Client: My target is a bacterial alpha-D-phosphohexomutase C-terminal domain-containing protein: MTAKLGNPIYQRIDAPATPEQKDRLKKLSPDDVTATTLAGDAITAKLTKAPGNQAAIGGLKVTTAEGWFAARPSGTENVYKIYAESFKDEAHLQAIFTEAEAIVTSALG

The starting minibinder has 71 residues: QRSPEEEDDIVLSFWVALDDIAEEAKKEGKSKEEIADLLRKYAAETIANNNYSEREIYRLLMVLGVVLKML

Co-folded model of the target and the binder:
Amino acid sequence: MTAKLGNPIYQRIDAPATPEQKDRLKKLSPDDVTATTLAGDAITAKLTKAPGNQAAIGGLKVTTAEGWFAARPSGTENVYKIYAESFKDEAHLQAIFTEAEAIVTSALG
Amino acid sequence: QRSPEEEDDIVLSFWVALDDIAEEAKKEGKSKEEIADLLRKYAAETIANNNYSEREIYRLLMVLGVVLKML
Repeated sequence: MTAKLGNPIYQRIDAPATPEQKDRLKKLSPDDVTATTLAGDAITAKLTKAPGNQAAIGGLKVTTAEGWFAARPSGTENVYKIYAESFKDEAHLQAIFTEAEAIVTSALG
Repeated sequence: QRSPEEEDDIVLSFWVALDDIAEEAKKEGKSKEEIADLLRKYAAETIANNNYSEREIYRLLMVLGVVLKML
């Protein structure tokens, strides 16, 4: 099982965000995301609420078969945080971050 | 028993909680060692109070390691 998907790797980064951008990020809908791929993989879900209990994510999560990212505003700093997982390798994880920043920037308009 | 999407959400929710604990503790002036202890305690309690699979626990511990390394 895990050999086919590889072992997951994880990283979190901060990206600059004004208070206004943080507020908009918190209020995004899945429809604000127009991308169809992430790091070369088809997007399988665009979420603002947890699938199990419908709790608000407080931001945006985008998933593929090979990884995901979630972008959420920082409560205390003028940044937003991007959390990511990749089942491939470090290069794929870094591609997720690059494209996540672009997706979020585009969605924030 | 849990869907892949629910398992991913468990991992994200746990990661976010760790970050929030660390961020708040840093604002309170706690040392890196004190923050690490709070994170380990939270992780241990969360795993103990939930019926997670071995795979889920592995992913949670990997995330804990990332947050601890970043302190």

What does the site look like?

Consultant: Binder helices 1 and 3 lie across the target's strands and neighbouring loops. The target offers aromatic Y10, W68 and Y83 amid basic R12, K61, R72 and K81 and acidic E85. Nothing here is measured: structures and outcomes alike are computed predictions. Each step is compared with the baseline, the best design so far.

Client: What does K30Y/R55Y do?

Consultant: It is predicted to bind better and becomes the baseline. On helix 3, R55 only grazes target F87, whereas Y55 rests against target L5 and hydrogen-bonds to the G6 backbone. Binder loop position 30 has no steady contact either way, so Y55 is the likelier contributor.

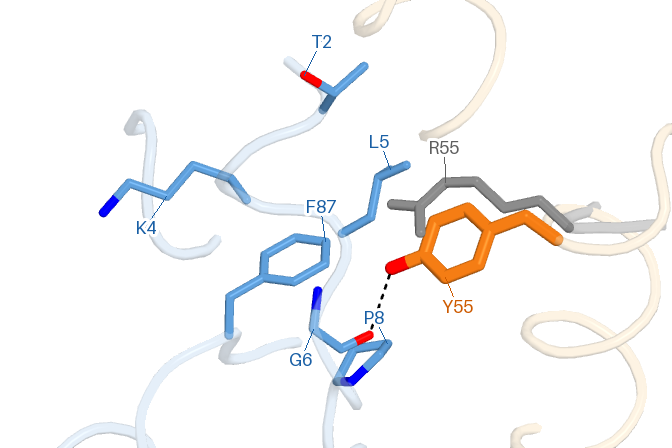
R55Y near target L5, G6 and F87, with the old side chain gray, the new one orange and target residues blue. Dashes in these pictures mark polar contacts in a single prediction; some don't hold up in repeat predictions, and the text doesn't count them.

Client: And D19W/E23N/M70W?

Consultant: Predicted affinity falls sharply. On helix 1, D19 forms a salt bridge with target R12 and a hydrogen bond with Y83, while E23 pairs with target K81. W19 merely leans on R12, and neither N23 nor W70 engages the target. Removing acids from this basic patch probably explains the loss.

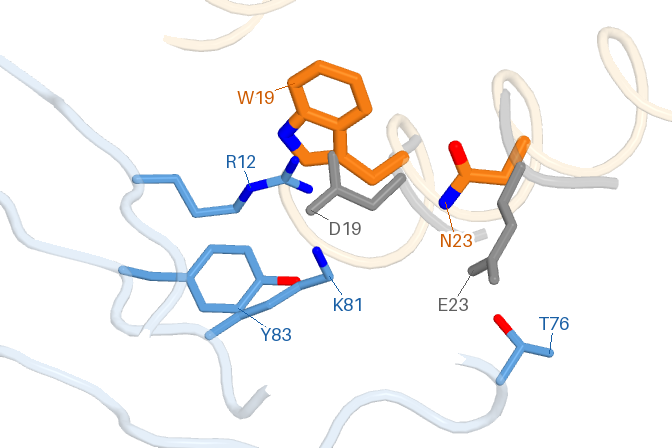
D19W and E23N beside target R12, K81 and Y83.

Client: How about D9E/K27R/M70R?

Consultant: Predicted binding is essentially unchanged, so the baseline stays. The longer E9 reaches target K61 for a salt bridge, but R70 brings positive charge near target R12, and R27 makes no steady contact. Gains and losses may cancel.

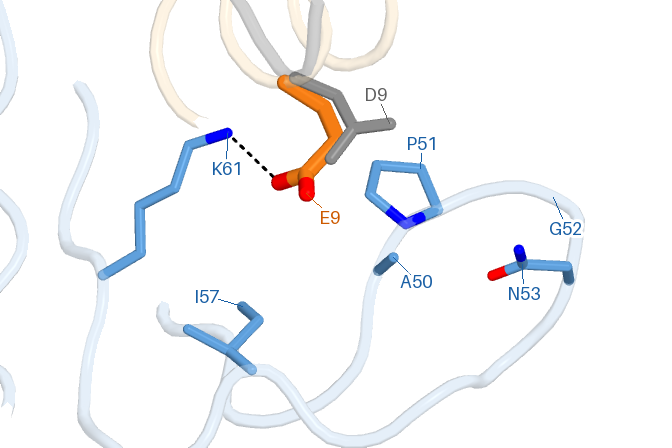
D9E near target A50, P51 and K61.

Client: What happens with D19N/R59Q?

Consultant: The predicted effect is strongly negative. The amides hydrogen-bond to target R12 and Y10, respectively, but the salt bridges to target R12 and E85 disappear, as does the hydrogen bond to Y83. Polarity alone seems a poor substitute for charge at one or both positions.

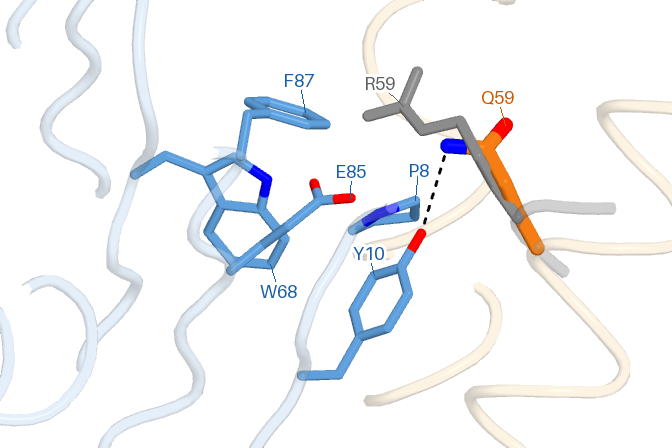
R59Q beside target Y10 and E85.

Client: And E5I/Y58G?

Consultant: This step underperforms in silico. I5, early in helix 1, only skims the target, while G58 on helix 3 gives up the tyrosine's hydrogen bond to target N7. Binder Y55 also loses its backbone hydrogen bond to target G6, perhaps because glycine loosens the helix.

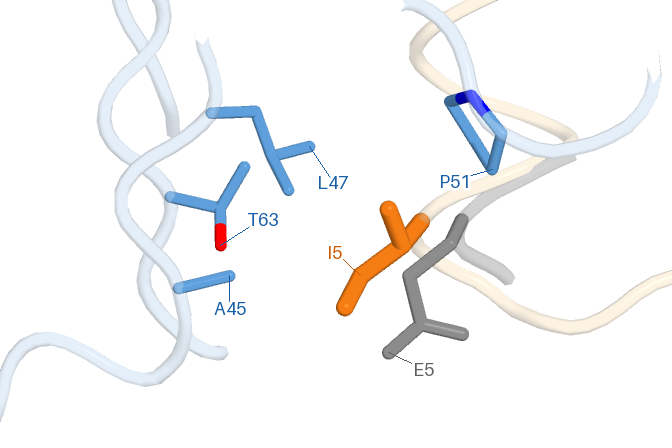
E5I near target A45, L47 and P51.

Client: What about W15F/V16L/V66L?

Consultant: It is predicted to bind far worse. W15, midway along helix 1, spans target Y10, Q11, R12, W68, Y83 and A84; F15 retains only Y83. L16 trades target Y83 for I57, and L66 adds target Q11 and Y83. The smaller ring and bulkier leucines plausibly disrupt the central fit together.

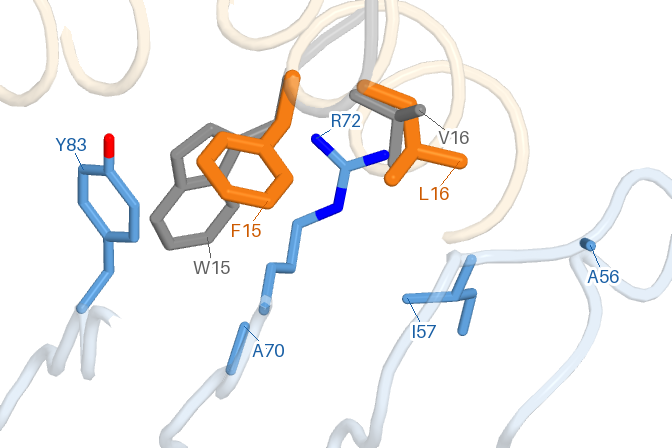
W15F and V16L near target I57, R72 and Y83, with the old binder laid onto the new pose.

Client: And D9N/E23D/M62L?

Consultant: Predicted affinity rises, and all three replacements carry forward. N9 adds target P51 to its A50 contact, D23 keeps the salt bridge to target K81, and L62 on helix 3 reaches target P8 as well as Y10. Snugger packing may help, though no replacement is isolated.

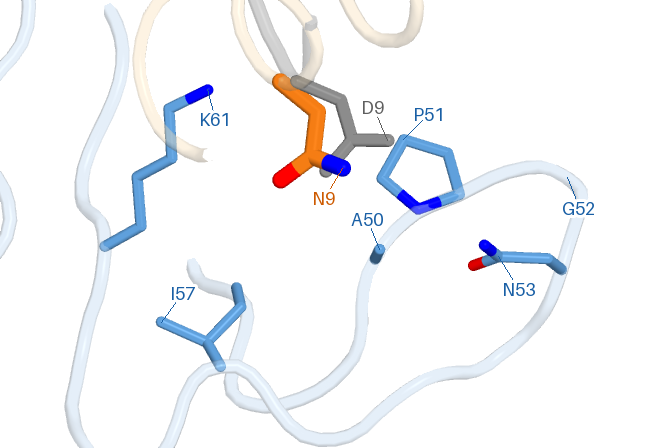
D9N beside target A50, P51 and K61.

Client: What does D8Q/V11I give?

Consultant: It outperforms the baseline in silico and takes its place. On helix 1, D8 sits near the like-charged target E85. Neutral Q8 keeps the contact with target W68 and hydrogen-bonds to K61, while I11, like valine, lies against target Y10. Trading repulsion for a hydrogen bond is a plausible reason.

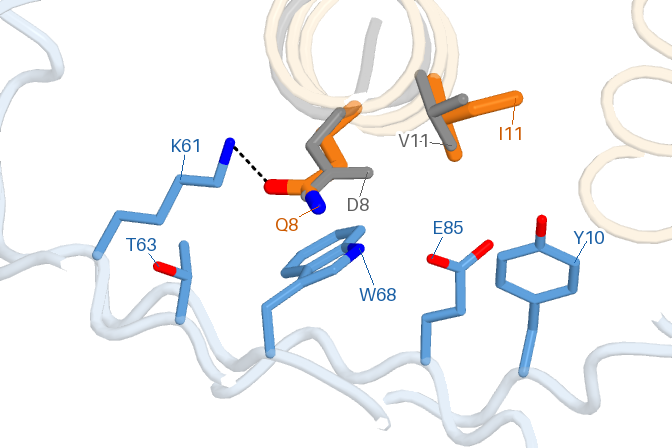
D8Q and V11I among target Y10, K61, W68 and E85.

Client: How does W15F/Y55K fare?

Consultant: It is predicted to bind worse. F15 holds target Q11, R12 and Y83 but releases Y10, W68 and A84, and K55 lets go of the target's L5–G6 loop. Either loss of aromatic surface could be responsible.

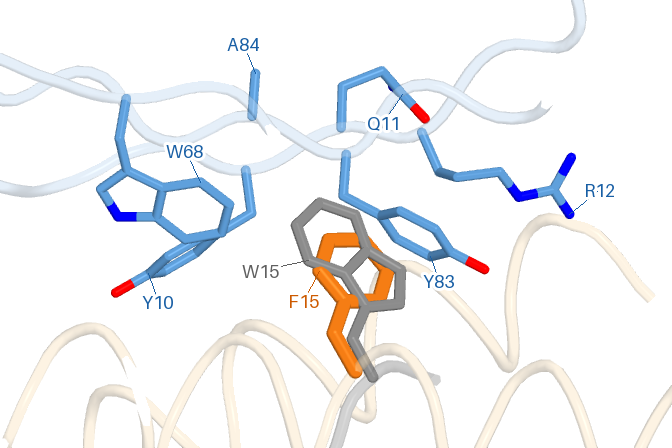
W15F amid target Y10, R12, W68 and Y83.

Client: And N9Y/I11M?

Consultant: The predicted effect is negative. In this baseline N9 hydrogen-bonds to target K61; Y9 instead rests on target A50 and P51, and binder Q8 loses its packing against K61. M11 still meets target Y10, so the looser hold on K61 is a reasonable suspect.

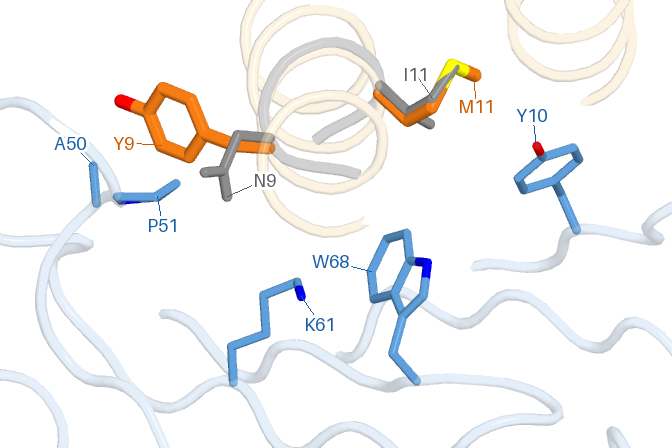
N9Y and I11M near target Y10, A50, P51 and K61.

Client: What about Q8N/I11K?

Consultant: Predicted affinity falls steeply. The shorter N8 scarcely reaches target K61 and W68, and K11 exchanges packing on target Y10 for a salt bridge with E85. The binder shifts, pulling its L12 off target W68, A70 and Y83. The new charge pair apparently cannot repay that disruption.

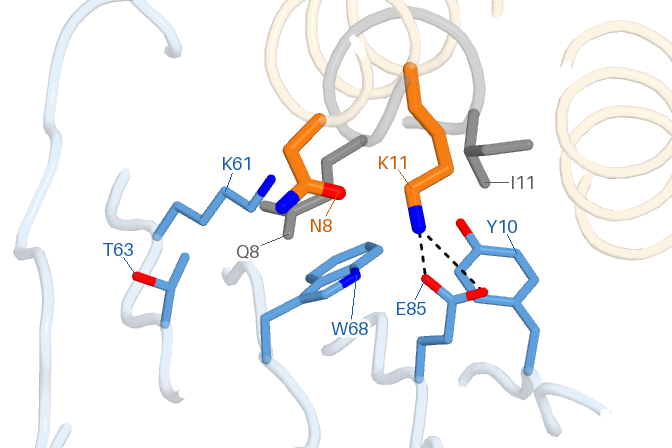
Q8N and I11K beside target Y10, K61, W68 and E85.

Client: And V16G/Y55K/R59K?

Consultant: This step underperforms heavily in silico. Without a side chain, G16 loses most of valine's contact with target R72 and Y83. K55 touches target L5 but drops the G6 hydrogen bond, and K59 lacks arginine's polar links to target Y10 and E85. The cost may be spread across both helices.

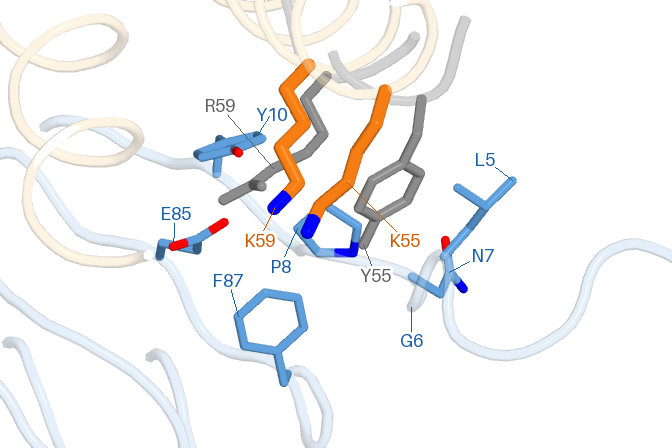
R59K and Y55K near target L5, G6, Y10 and E85.

Client: What does Q8D/Y55R do?

Consultant: It is predicted to bind much worse. Both positions revert to their starting residues. D8 again sits near target E85, despite finding a salt bridge with K4, and R55 loses the target's L5–G6 loop. That supports the value of Q8 and Y55 as a pair.

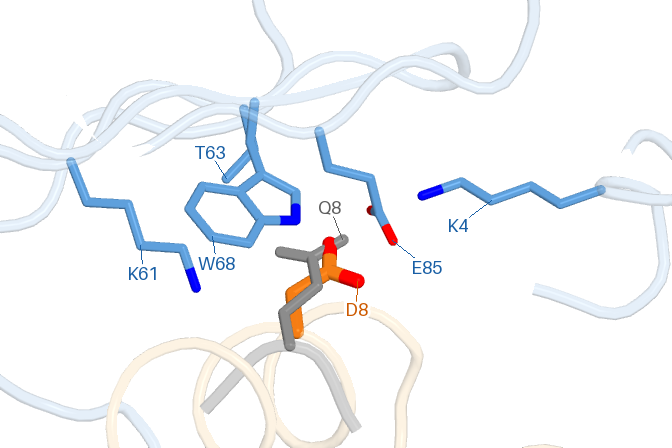
Q8D among target K4, K61, W68 and E85.

Client: And K27R/Y55H?

Consultant: Predicted affinity falls. Position 27 on helix 1 only brushes target T76 either way, while H55 makes no lasting contact. Histidine's smaller ring seems unable to reproduce tyrosine's packing and hydrogen bond at target L5 and G6.

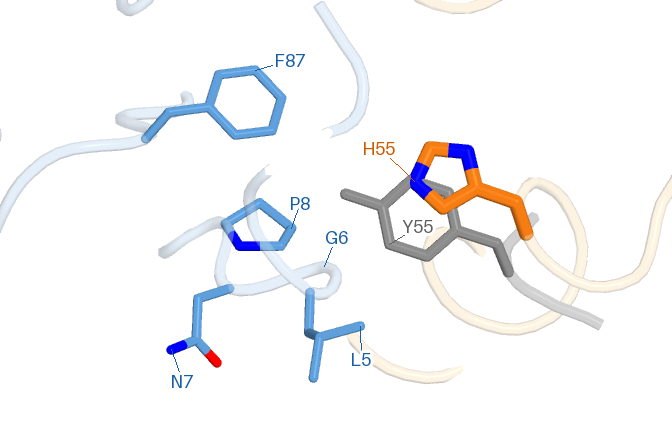
Y55H beside target L5, G6 and N7.

Client: How about L12V/D23N?

Consultant: It underperforms in silico. The shorter V12 keeps target W68 and A70 but no longer reaches Y83, and neutral N23 forfeits the salt bridge to target K81. Lost reach and lost charge could each contribute.

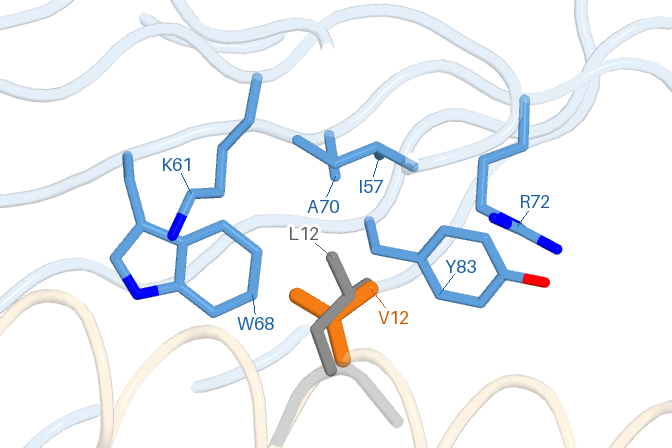
L12V near target W68, A70 and Y83.

Client: And D19P/L62N?

Consultant: The predicted effect is severely negative. The binder cannot be placed reliably, so there are no new contacts to interpret. Proline may distort helix 1 while removing the acid that pairs with target R12 and K81, and asparagine replaces a hydrophobic partner of target Y10.

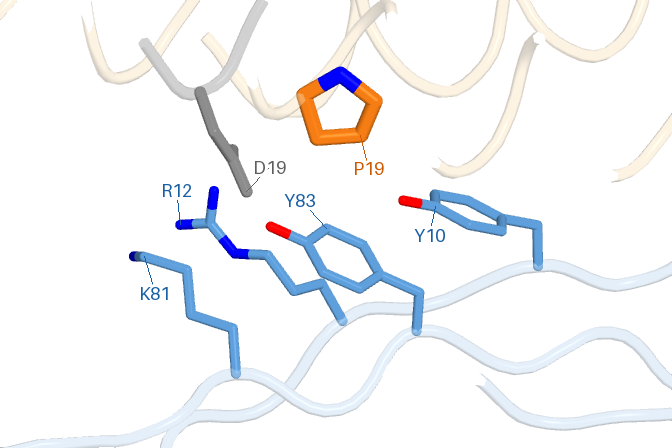
D19P with target R12, K81 and Y83.

Client: What comes of W15Y/R59K/M70E?

Consultant: Predicted affinity holds about level, and the baseline stays. Y15 covers less than tryptophan but hydrogen-bonds to the backbone of target R12. K59 keeps only target P8, and E70 loses methionine's contact with R12. The new bond, plus one from binder Y55 to the target K4 backbone, may compensate.

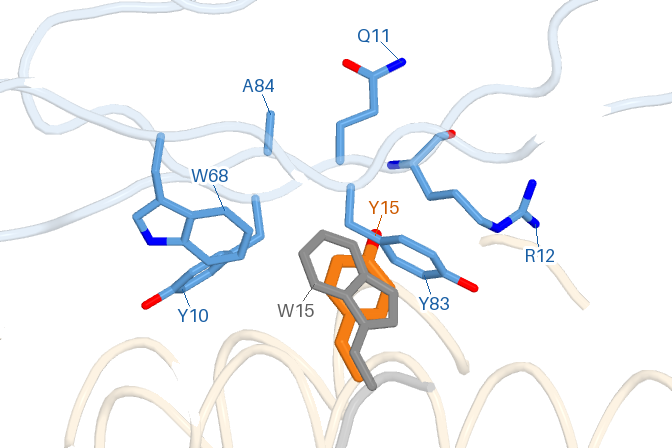
W15Y beside target Q11, R12 and Y83.

Client: And W15E/Y55L?

Consultant: It is predicted to bind far worse. E15 hydrogen-bonds to target Y10 and touches Y83 but loses tryptophan's other contacts, while L55 leaves target L5 and G6 for T2. The binder shifts, and its Q8 releases target K61. A small, charged side chain probably suits this aromatic centre poorly.

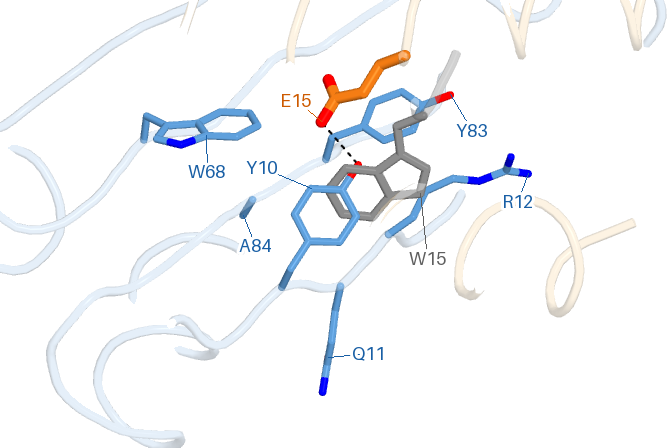
W15E amid target Y10, W68 and Y83.

Client: Which design comes out best overall?

Consultant: The one carrying D8Q/D9N/V11I/E23D/K30Y/R55Y/M62L, which has a confidently modelled interface and is predicted to bind far better than the start: QRSPEEEQNIILSFWVALDDIADEAKKEGYSKEEIADLLRKYAAETIANNNYSEYEIYRLLLVLGVVLKML

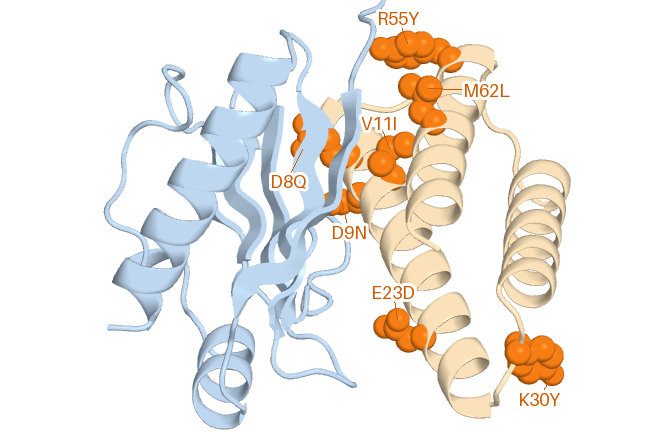
The final complex, with the target pale blue, the binder pale orange and side chains that differ from the start as orange spheres.

Client: So what does this target want from a binder?

Consultant: Replacements come in groups, so individual preferences are inferences. On helix 1, the predictions favor a large aromatic at 15, tryptophan or possibly tyrosine, with hydrophobic I11, L12 and V16 covering target Y10, W68 and Y83. They favor acids at 19 and 23 facing target R12 and K81, and the amides Q8 and N9 beside target K61.

On helix 3, they favor tyrosine at 55 and 58 for the target's L5–N7 loop, and aliphatic L62, V63 and V66 around target Y10. Binder R59 links target Y10 and E85, though lysine is tolerated in one combination.

They disfavor neutralizing the acids at 19 and 23, putting an acid at 8 or lysine at 11, shrinking the hydrophobic centre, replacing Y55, and introducing glycine or proline into the contacting helices.